Interviewer: Let's begin with the two chains. The target is a DUF1090 domain-containing protein from Pseudomonadaceae, possibly one domain of a longer protein.
Target sequence: MADRRTLLALLLFSLCGTQKILAAPEANTACSQTRERISEQIKEARLMDDTNQRVALEARLHGLAERCRGVVAVQSNHDEIERATHLATIREAQLREALSTGDPQVIEISKRRLDQARRALEAAKR
Starting binder, a 64-residue minibinder: SNLSKEETEEIIKELIEIYMTARKEVEEFVKENPDDPEAREAAKKALDELRDIITKKITILLSN

Predicted complex (target, then binder):
């Protein structure tokens, strides 16, 4: 007969997954910060009367705007994404607490609310 | 991983069932070991860690 401590250990090990590093950098923040840095460099180039550097920096800013166009659309939804992320975090904590009750109905309600919040978050990112 | 919606729901159901089984086993272990408070606390801590792991896995699965 299997020991209960062994069964508990096996259950815990079987759920051990690899932690995936999110490859979702704050692209909106990176585009914003890079735009600000280039804008400051353009100001400096104007003050130094360096036309070649100013033109080169303006071309980089235009290229950044092109690369960030899809991210700018996501950036225009930044507040919506933050609100949806916050709600999803709350729903995750509520599911964690629902599990502690051992009540299948509370768990299912909490799982459905988390699902709704995750779907809303994914929709906001589009 | 490229999972269908039905496969995702089955995995979530299995994760919840694994937790509910572990919860029941820990409750029984606690009752059967009244003279070993350190073992009871270790079992409760392991169950709490399992709850956190399962919650995070369900959240990741629902991110699809």
């Amino acid at each position: 007969m299997a020991d209960r401590r062994t069964l508990l250990a096996l259950l815990l090990f079987s759920l051990c997954g690899t932690q995936k590093i999110l490859a979702a950098p704050e692209a909106n923040t990176a585009c914003s910060q890079t735009r600000e840095r280039i804008s400051e460099q353009i100001k400096e180039a104007r003050l130094m009367d360096d036309t070649n550097q100013r033109v080169a920096l303006e071309a980089r800013l235009h290229g950044l705007a092109e690369r960030c166009r899809g991210v700018v659309a996501v950036q225009s939804n930044h507040d919506e994404i933050e609100r949806a992320t916050h709600l999803a975090t709350i729903r995750e904590a509520q599911l964690r607490e629902a599990l502690s009750t051992g009540d299948p109905q509370v768990i299912e309600i909490s799982k459905r609310r988390l699902d709704q919040a995750r779907r809303a978050l994914e929709a906001a990112k589009r | 991983s490229n999972l269908s919606k039905e496969e995702t729901e089955e995995i979530i159901k299995e994760l919840i069932e694994i937790y509910m089984t572990a919860r029941k086993e820990v409750e029984e272990f606690v009752k059967e070991n009244p003279d070993d408070p350190e073992a009871r606390e270790a079992a409760k801590k392991a169950l709490d860690e399992l709850r956190d792991i399962i919650t995070k896995k369900i959240t990741i699965l629902l991110s699809n």
Where do they meet?

Designer: Mostly on target helices. One patch runs from E92 through L95, R96 and L99 to S100, T101 and G102, then on to I107, K111, L114, D115 and R118. The other is the target's N-terminal helix, with R4, L8, L12 and L15. It is a mixed surface: leucines set among many charges. The binder answers with two helices. Every effect on binding described here comes from a structure prediction model, not from a laboratory test.

Interviewer: The first replacement is L15F, in the binder's helix 1. Does it improve binding, or is it a liability?

Designer: The binder's L15 has no lasting contact with the target. The replacement is a serious liability in the prediction, so the baseline stays as it is. With F15, the model finds no placement it can trust. Phenylalanine is bulkier than leucine, so it may disturb how the binder's own helices pack, though the contacts can't confirm that.

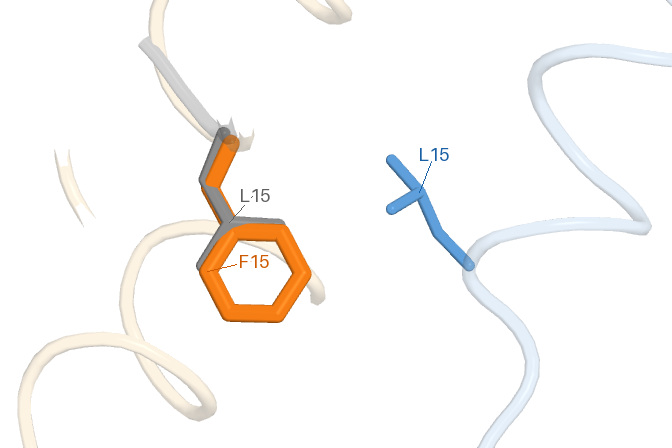
L15F laid onto the baseline's pose, with the old side chain in gray, the new one in orange and the target's L15 in blue. Dashes in these pictures mark polar contacts in a single prediction; the text follows the consensus of the predictions, so the two can differ.

Interviewer: Next is E9K, also in helix 1. Is it expected to increase the affinity of the binder for the target?

Designer: E9 forms a salt bridge with the target's K111, although it also sits near D115, which carries the same charge. No; a decrease in affinity is predicted, and the baseline is kept. K9 makes no lasting contact, and the binder shifts its pose. The likely reason is charge: lysine can't pair with K111 as glutamate does.

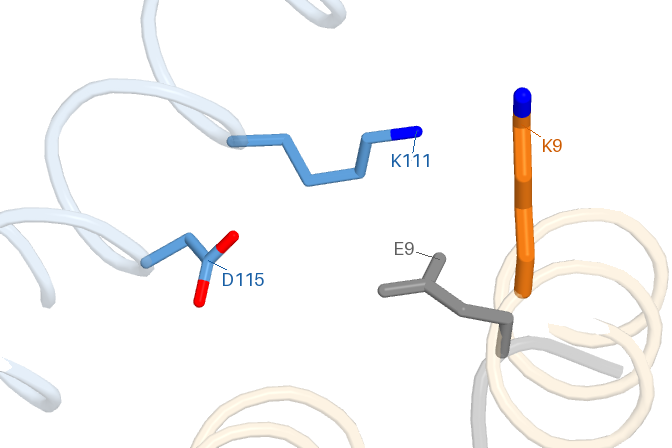
E9K beside the target's K111 and D115.

Interviewer: At the far end of helix 2, S63D. Does it make this binder stickier to the target?

Designer: S63 hydrogen-bonds to the target's R118. The prediction says about equally sticky, so the baseline doesn't change. D63 swaps the hydrogen bond for a salt bridge with the same arginine, and the pose shifts. Both side chains can satisfy R118, which may be why little is gained or lost.

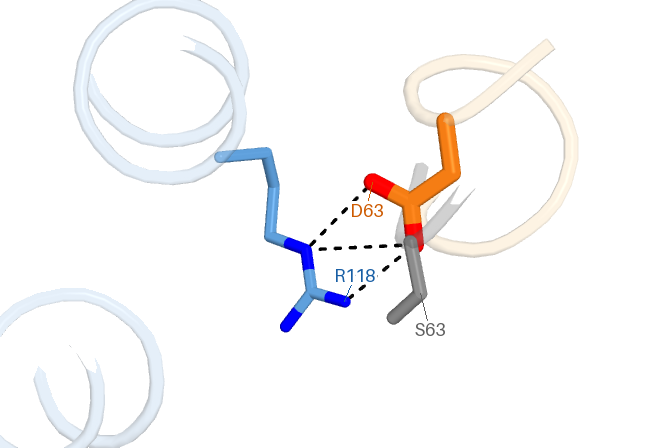
S63D facing the target's R118.

Interviewer: One position earlier, L62F. Does that improve binding, or is it a liability?

Designer: L62 packs against L114, D115 and R118 of the target. The replacement is predicted to be a severe liability, and the baseline stands. The model can't settle on a pose with F62. Both residues are nonpolar, so lost greasiness isn't the issue; the larger ring may simply fit badly here.

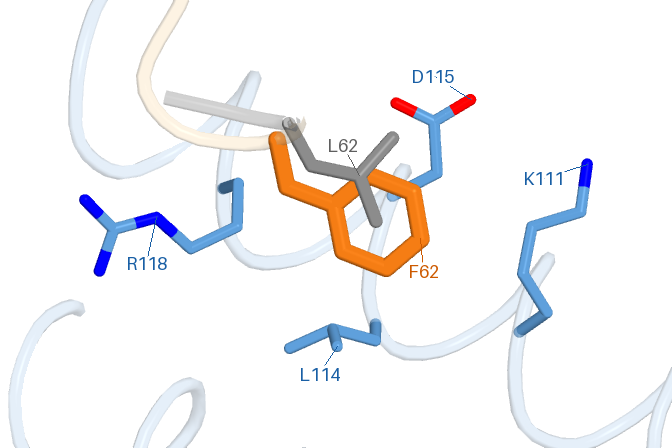
L62F laid onto the baseline's pose, near the target's K111, L114, D115 and R118.

Interviewer: Then I54K, in the middle of helix 2. Is it expected to increase affinity?

Designer: I54 packs on the target's L15. No; a large decrease is predicted, and the design isn't carried forward. There is no dependable pose for K54. A positive charge is probably a poor substitute for a nonpolar side chain resting on a leucine.

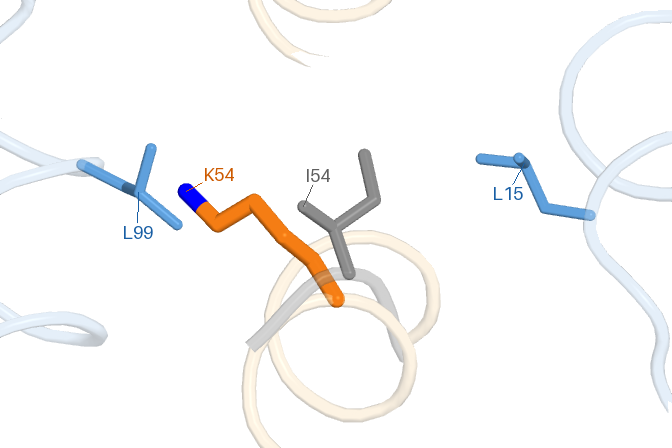
I54K laid onto the baseline's pose, with the target's L15 and L99.

Interviewer: Back to position 62, with a charge this time: L62D. Does it make the binder stickier?

Designer: The baseline still has L62 packed on L114, D115 and R118. No, it is predicted to be far less sticky, and the baseline holds. The modelled complex loses its clear pose. Aspartate gives up leucine's nonpolar surface and brings a negative charge close to D115, which may outweigh any attraction to R118.

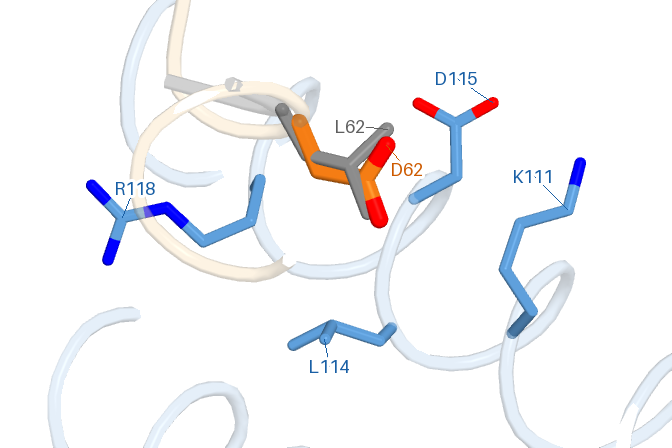
L62D laid onto the baseline's pose, near the target's K111, L114, D115 and R118.

Interviewer: And E9L, which removes the charge at position 9 instead of reversing it. Improvement or liability?

Designer: E9 is the residue paired with the target's K111. E9L is a major liability in the prediction, so E9 stays. No reliable pose emerges with L9. Leucine can't form a salt bridge, so K111 probably loses its charged partner, just as it does with lysine at this position.

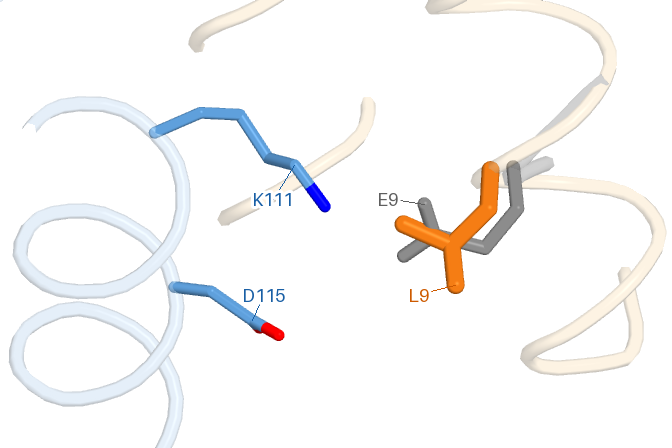
E9L laid onto the baseline's pose, near the target's K111 and D115.

Interviewer: R23H, further along helix 1. Is a gain in affinity expected?

Designer: R23 hydrogen-bonds to the backbone of the target's S100 and packs on G102. No; a large drop is predicted, and the baseline remains. The model offers no convincing pose for H23. Histidine is shorter than arginine, so it may not reach the same backbone.

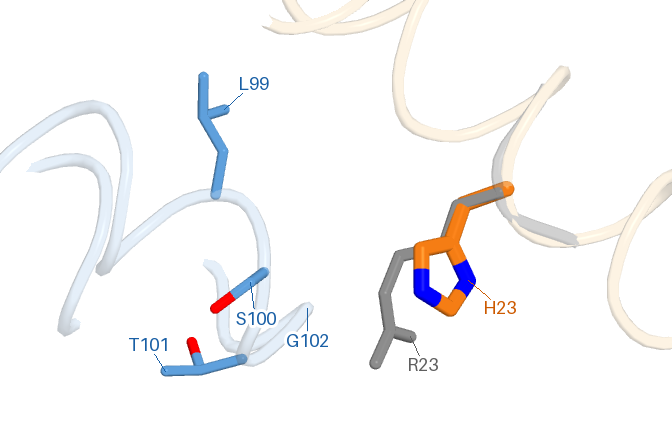
R23H laid onto the baseline's pose, near the target's L99, S100, T101 and G102.

Interviewer: Position 62 again, now L62K. Stickier or not?

Designer: Once more, it is L62's packing on L114, D115 and R118 that is at stake. The prediction is much less sticky, and the baseline is unchanged. K62 leaves the model without a firm pose. Lysine could attract D115, but it also puts a positive charge near K111 and R118, which probably works against it.

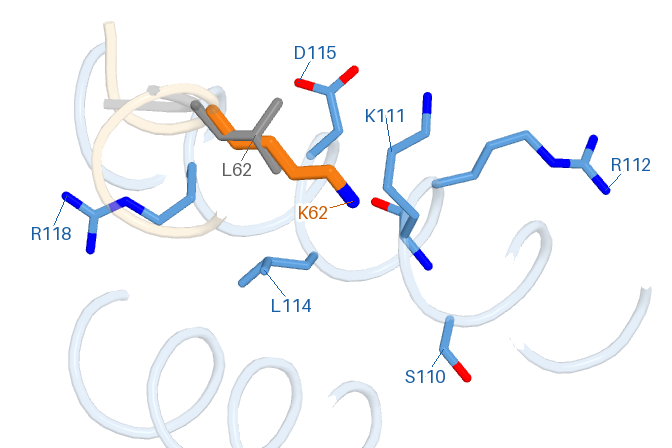
L62K laid onto the baseline's pose, near the target's S110, K111, R112, L114, D115 and R118.

Interviewer: R51L, in helix 2. Does it improve binding, or is it a liability?

Designer: R51 packs on the target's R96, L99 and S100 and hydrogen-bonds to S100, but it also sits close to R96, which has the same charge. Neither; it is predicted to be neutral, and the baseline is kept. L51 still packs on R96 and L99. Elsewhere, I16 reaches L99, K56 gains a salt bridge with E92, and E9 is no longer close to D115. Losing the hydrogen bond while escaping the repulsion from R96 may roughly cancel out.

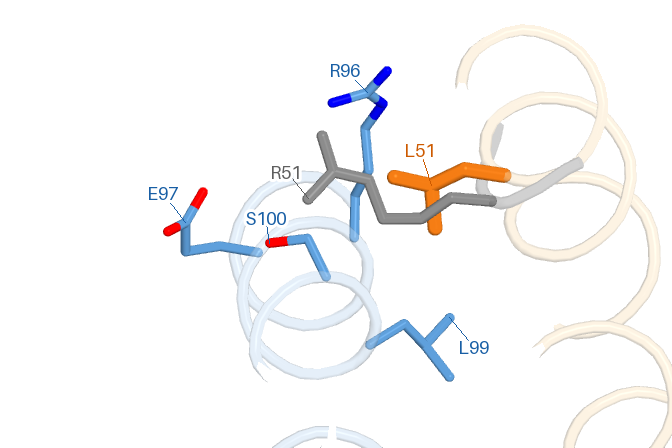
R51L near the target's R96, E97, L99 and S100.

Interviewer: L62Y, then. Is it expected to increase affinity?

Designer: L62 packs on the target's L114, D115 and R118. Yes, a large increase is predicted, and this design becomes the baseline. Y62 keeps all three contacts and adds K111, while R51 loses its hydrogen bond to S100. Tyrosine combines an aromatic ring with a polar hydroxyl, which may suit a patch where a leucine sits among charged residues. Phenylalanine has the ring without the hydroxyl, and it fares badly here.

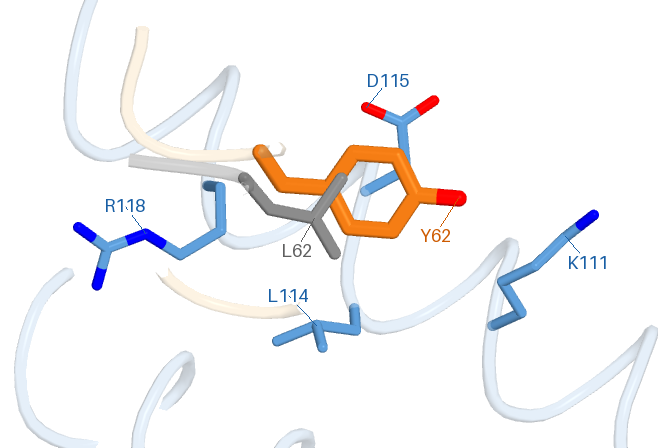
L62Y near the target's K111, L114, D115 and R118.

Interviewer: With Y62 in place, A46F near the start of helix 2. Does it make the binder stickier?

Designer: A46 only grazes the target's L12. About equally sticky, according to the prediction, so the Y62 baseline stays. F46 finds no lasting contact of its own. Y19 gains a hydrogen bond to the backbone of L99, and D48 bonds to R96 through its own backbone, but R51 loses its hydrogen bond to R96's backbone and its packing there. Those changes may offset one another.

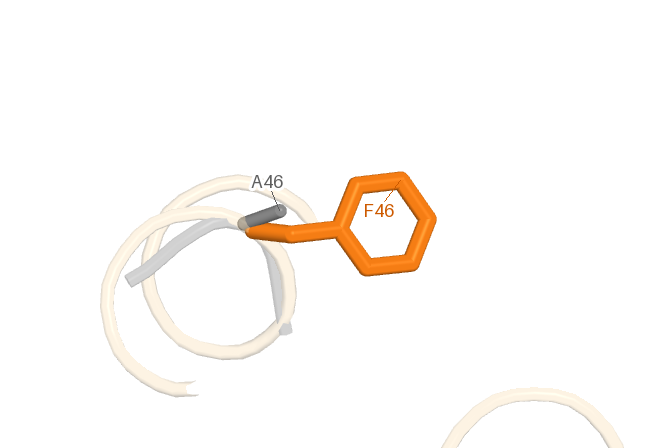
A46F with the old binder laid onto the new pose, where no target residue is close enough to be drawn.

Interviewer: I16M, in helix 1. Improvement or liability?

Designer: I16 packs on the target's I107. The replacement is a heavy liability in the prediction, and I16 is retained. Yet M16 still touches I107 and adds L99, and Y19 gains a hydrogen bond to L99's backbone. What disappears is the salt bridge between E9 and K111. That loss may contribute, but the contacts don't account for so large a drop.

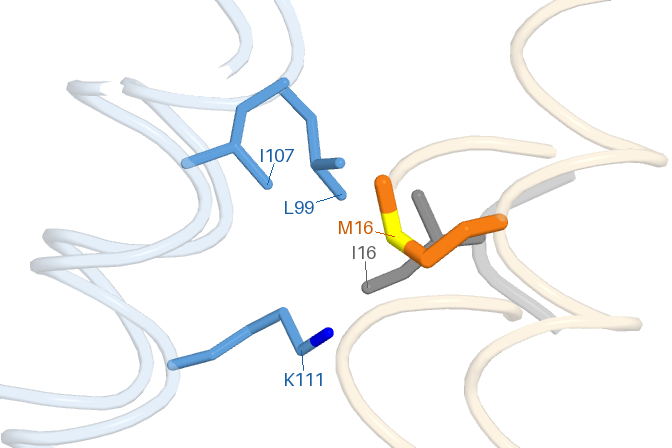
I16M near the target's L99, I107 and K111.

Interviewer: R51L has been tried with L62. With Y62 present, is it now expected to raise affinity?

Designer: In this baseline, R51 hydrogen-bonds to the backbone of R96 and packs on R96, L99 and S100, still near R96's matching charge. No; no change is predicted, and R51 stays. L51 keeps R96 and L99 as the pose shifts. M20 reaches L99, R23 bonds to T101's backbone and T59 reaches L114, while I16 loses I107 and T55 loses L95. As before, less repulsion may balance the lost hydrogen bond.

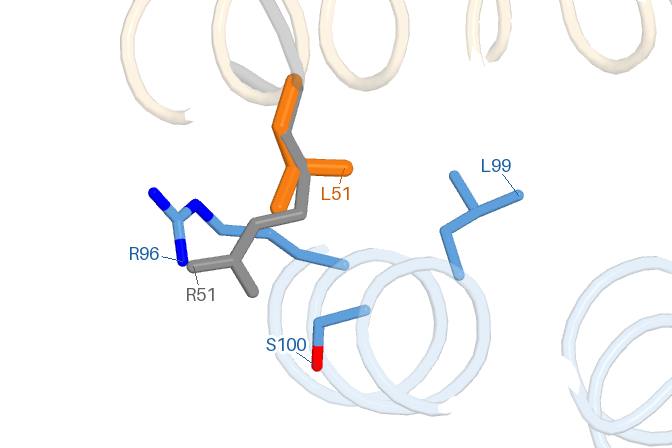
R51L in the Y62 baseline, with the old binder laid onto the new pose, near the target's R96, L99 and S100.

Interviewer: Its neighbor next, D52H. Stickier?

Designer: D52 forms a salt bridge with the target's R96. The prediction is about equally sticky, so D52 is kept. H52 packs on R96 without the salt bridge. K56 gains one with E92, and T55 loses L95. The new salt bridge may compensate for the old one.

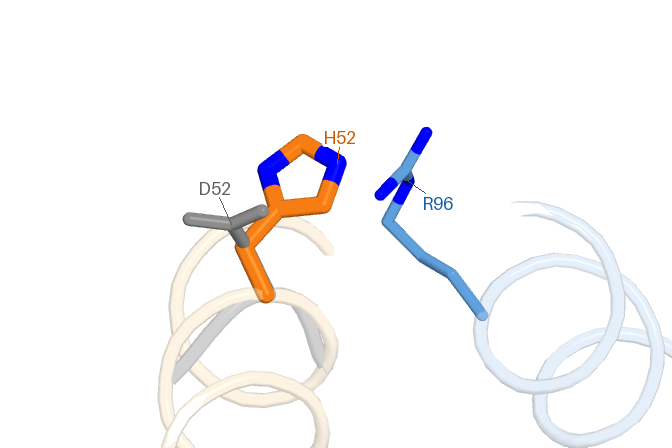
D52H with the old binder laid onto the new pose, near the target's R96.

Interviewer: R51M puts a different nonpolar side chain at position 51. Does it improve binding, or is it a liability?

Designer: It replaces the same R51, with its hydrogen bond to R96's backbone and its packing on R96, L99 and S100. It is predicted to be a severe liability, and the baseline holds. Oddly, M51 keeps all three packing contacts. The pose shifts, M20 reaches I107 and R23 bonds to T101's backbone. Since leucine is tolerated here, losing the arginine can't be the whole explanation, and the contacts don't supply one.

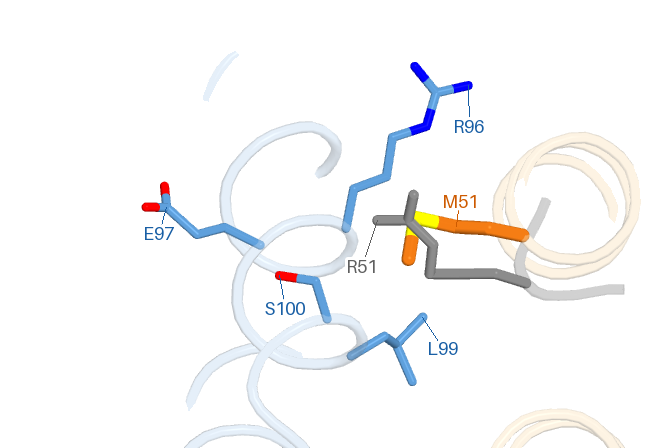
R51M near the target's R96, E97, L99 and S100.

Interviewer: Y62N keeps position 62 polar but drops the ring. Is an increase in affinity expected?

Designer: Y62 packs on K111, L114, D115 and R118. No; a large decrease is predicted, and Y62 stays. The model finds no trustworthy pose for N62. Asparagine is polar but small and has no aromatic ring, so it probably can't cover the same surface.

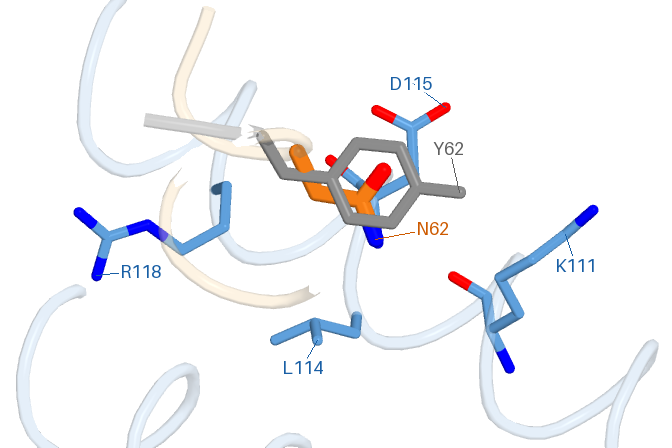
Y62N laid onto the baseline's pose, near the target's K111, L114, D115 and R118.

Interviewer: E27I, in helix 1. Does it make the binder stickier?

Designer: E27 makes no lasting contact with the target. Yes, stickier by a clear margin in the prediction, and this becomes the baseline. I27 doesn't touch the target either. Y19 gains a hydrogen bond to L99's backbone and R23 one to T101's, while T55 loses L95 and T59 loses R118. Similar new bonds appear in designs that don't improve, so they don't settle the cause.

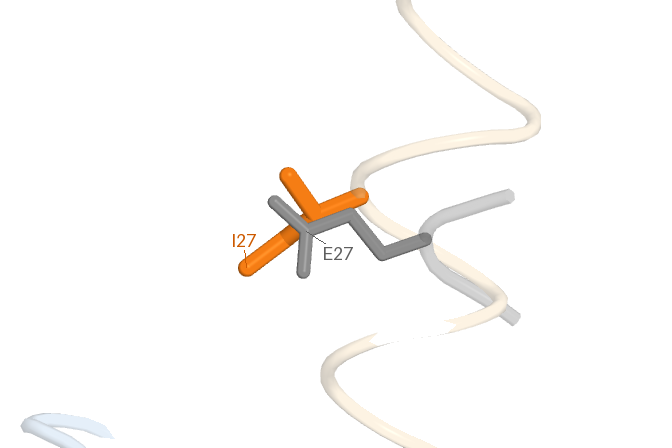
E27I, where no target residue is close enough to be drawn.

Interviewer: And E41A, in helix 2, on top of Y62 and I27. Improvement or liability?

Designer: E41 has no lasting contact with the target. Neither; it is predicted to be neutral, and E41 is kept. A41 has no contact either, which fits a position that plays little direct part in the interface.

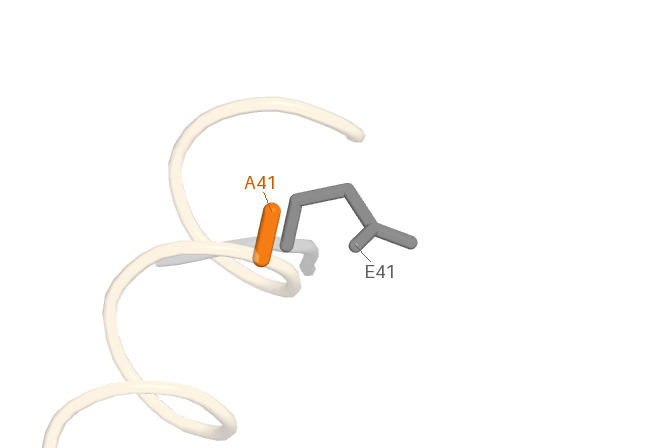
E41A, where no target residue is close enough to be drawn.

Interviewer: Which design stands as the overall best?

Designer: The one carrying L62Y and E27I together, predicted to bind far better than the start.
Final binder sequence: SNLSKEETEEIIKELIEIYMTARKEVIEFVKENPDDPEAREAAKKALDELRDIITKKITILYSN

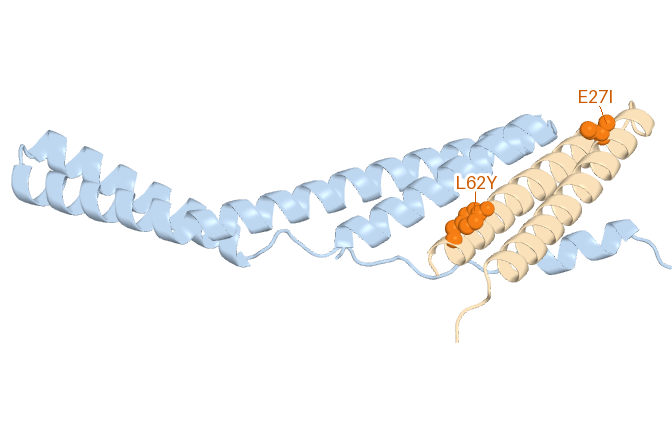
The whole final complex, with the target in pale blue, the binder in pale orange, and the side chains changed from the start, Y62 and I27, as orange spheres.

Interviewer: So what does this target want from a binder?

Designer: The predictions favor an anchor at each end of the site. At position 62, they favor tyrosine, which covers K111, L114, D115 and R118. Leucine is workable but weaker, while phenylalanine, aspartate, lysine and asparagine all do badly. Neither a ring alone nor polarity alone seems to be enough.

At position 9, they favor an acidic side chain to pair with K111; lysine and leucine both hurt. At position 23, they favor arginine, which reaches the backbone around S100 and T101, though histidine is the only alternative tried.

Nonpolar contacts matter too. Isoleucine is preferred at 16, against I107, and at 54, where a lysine fares badly. Even a conservative swap can be costly, as I16M shows.

Around R96 there is more freedom. Position 51 accepts arginine or leucine but not methionine, and position 52 accepts aspartate or histidine. At 63, serine and aspartate both serve R118.

Away from the contacts, L15 is best left alone, 41 and 46 tolerate the one change tried at each, and 27 favors isoleucine over glutamate for reasons the contacts leave open. The main things to avoid are breaking the pairing with K111 and filling position 62 with a side chain that lacks either the ring or the hydroxyl.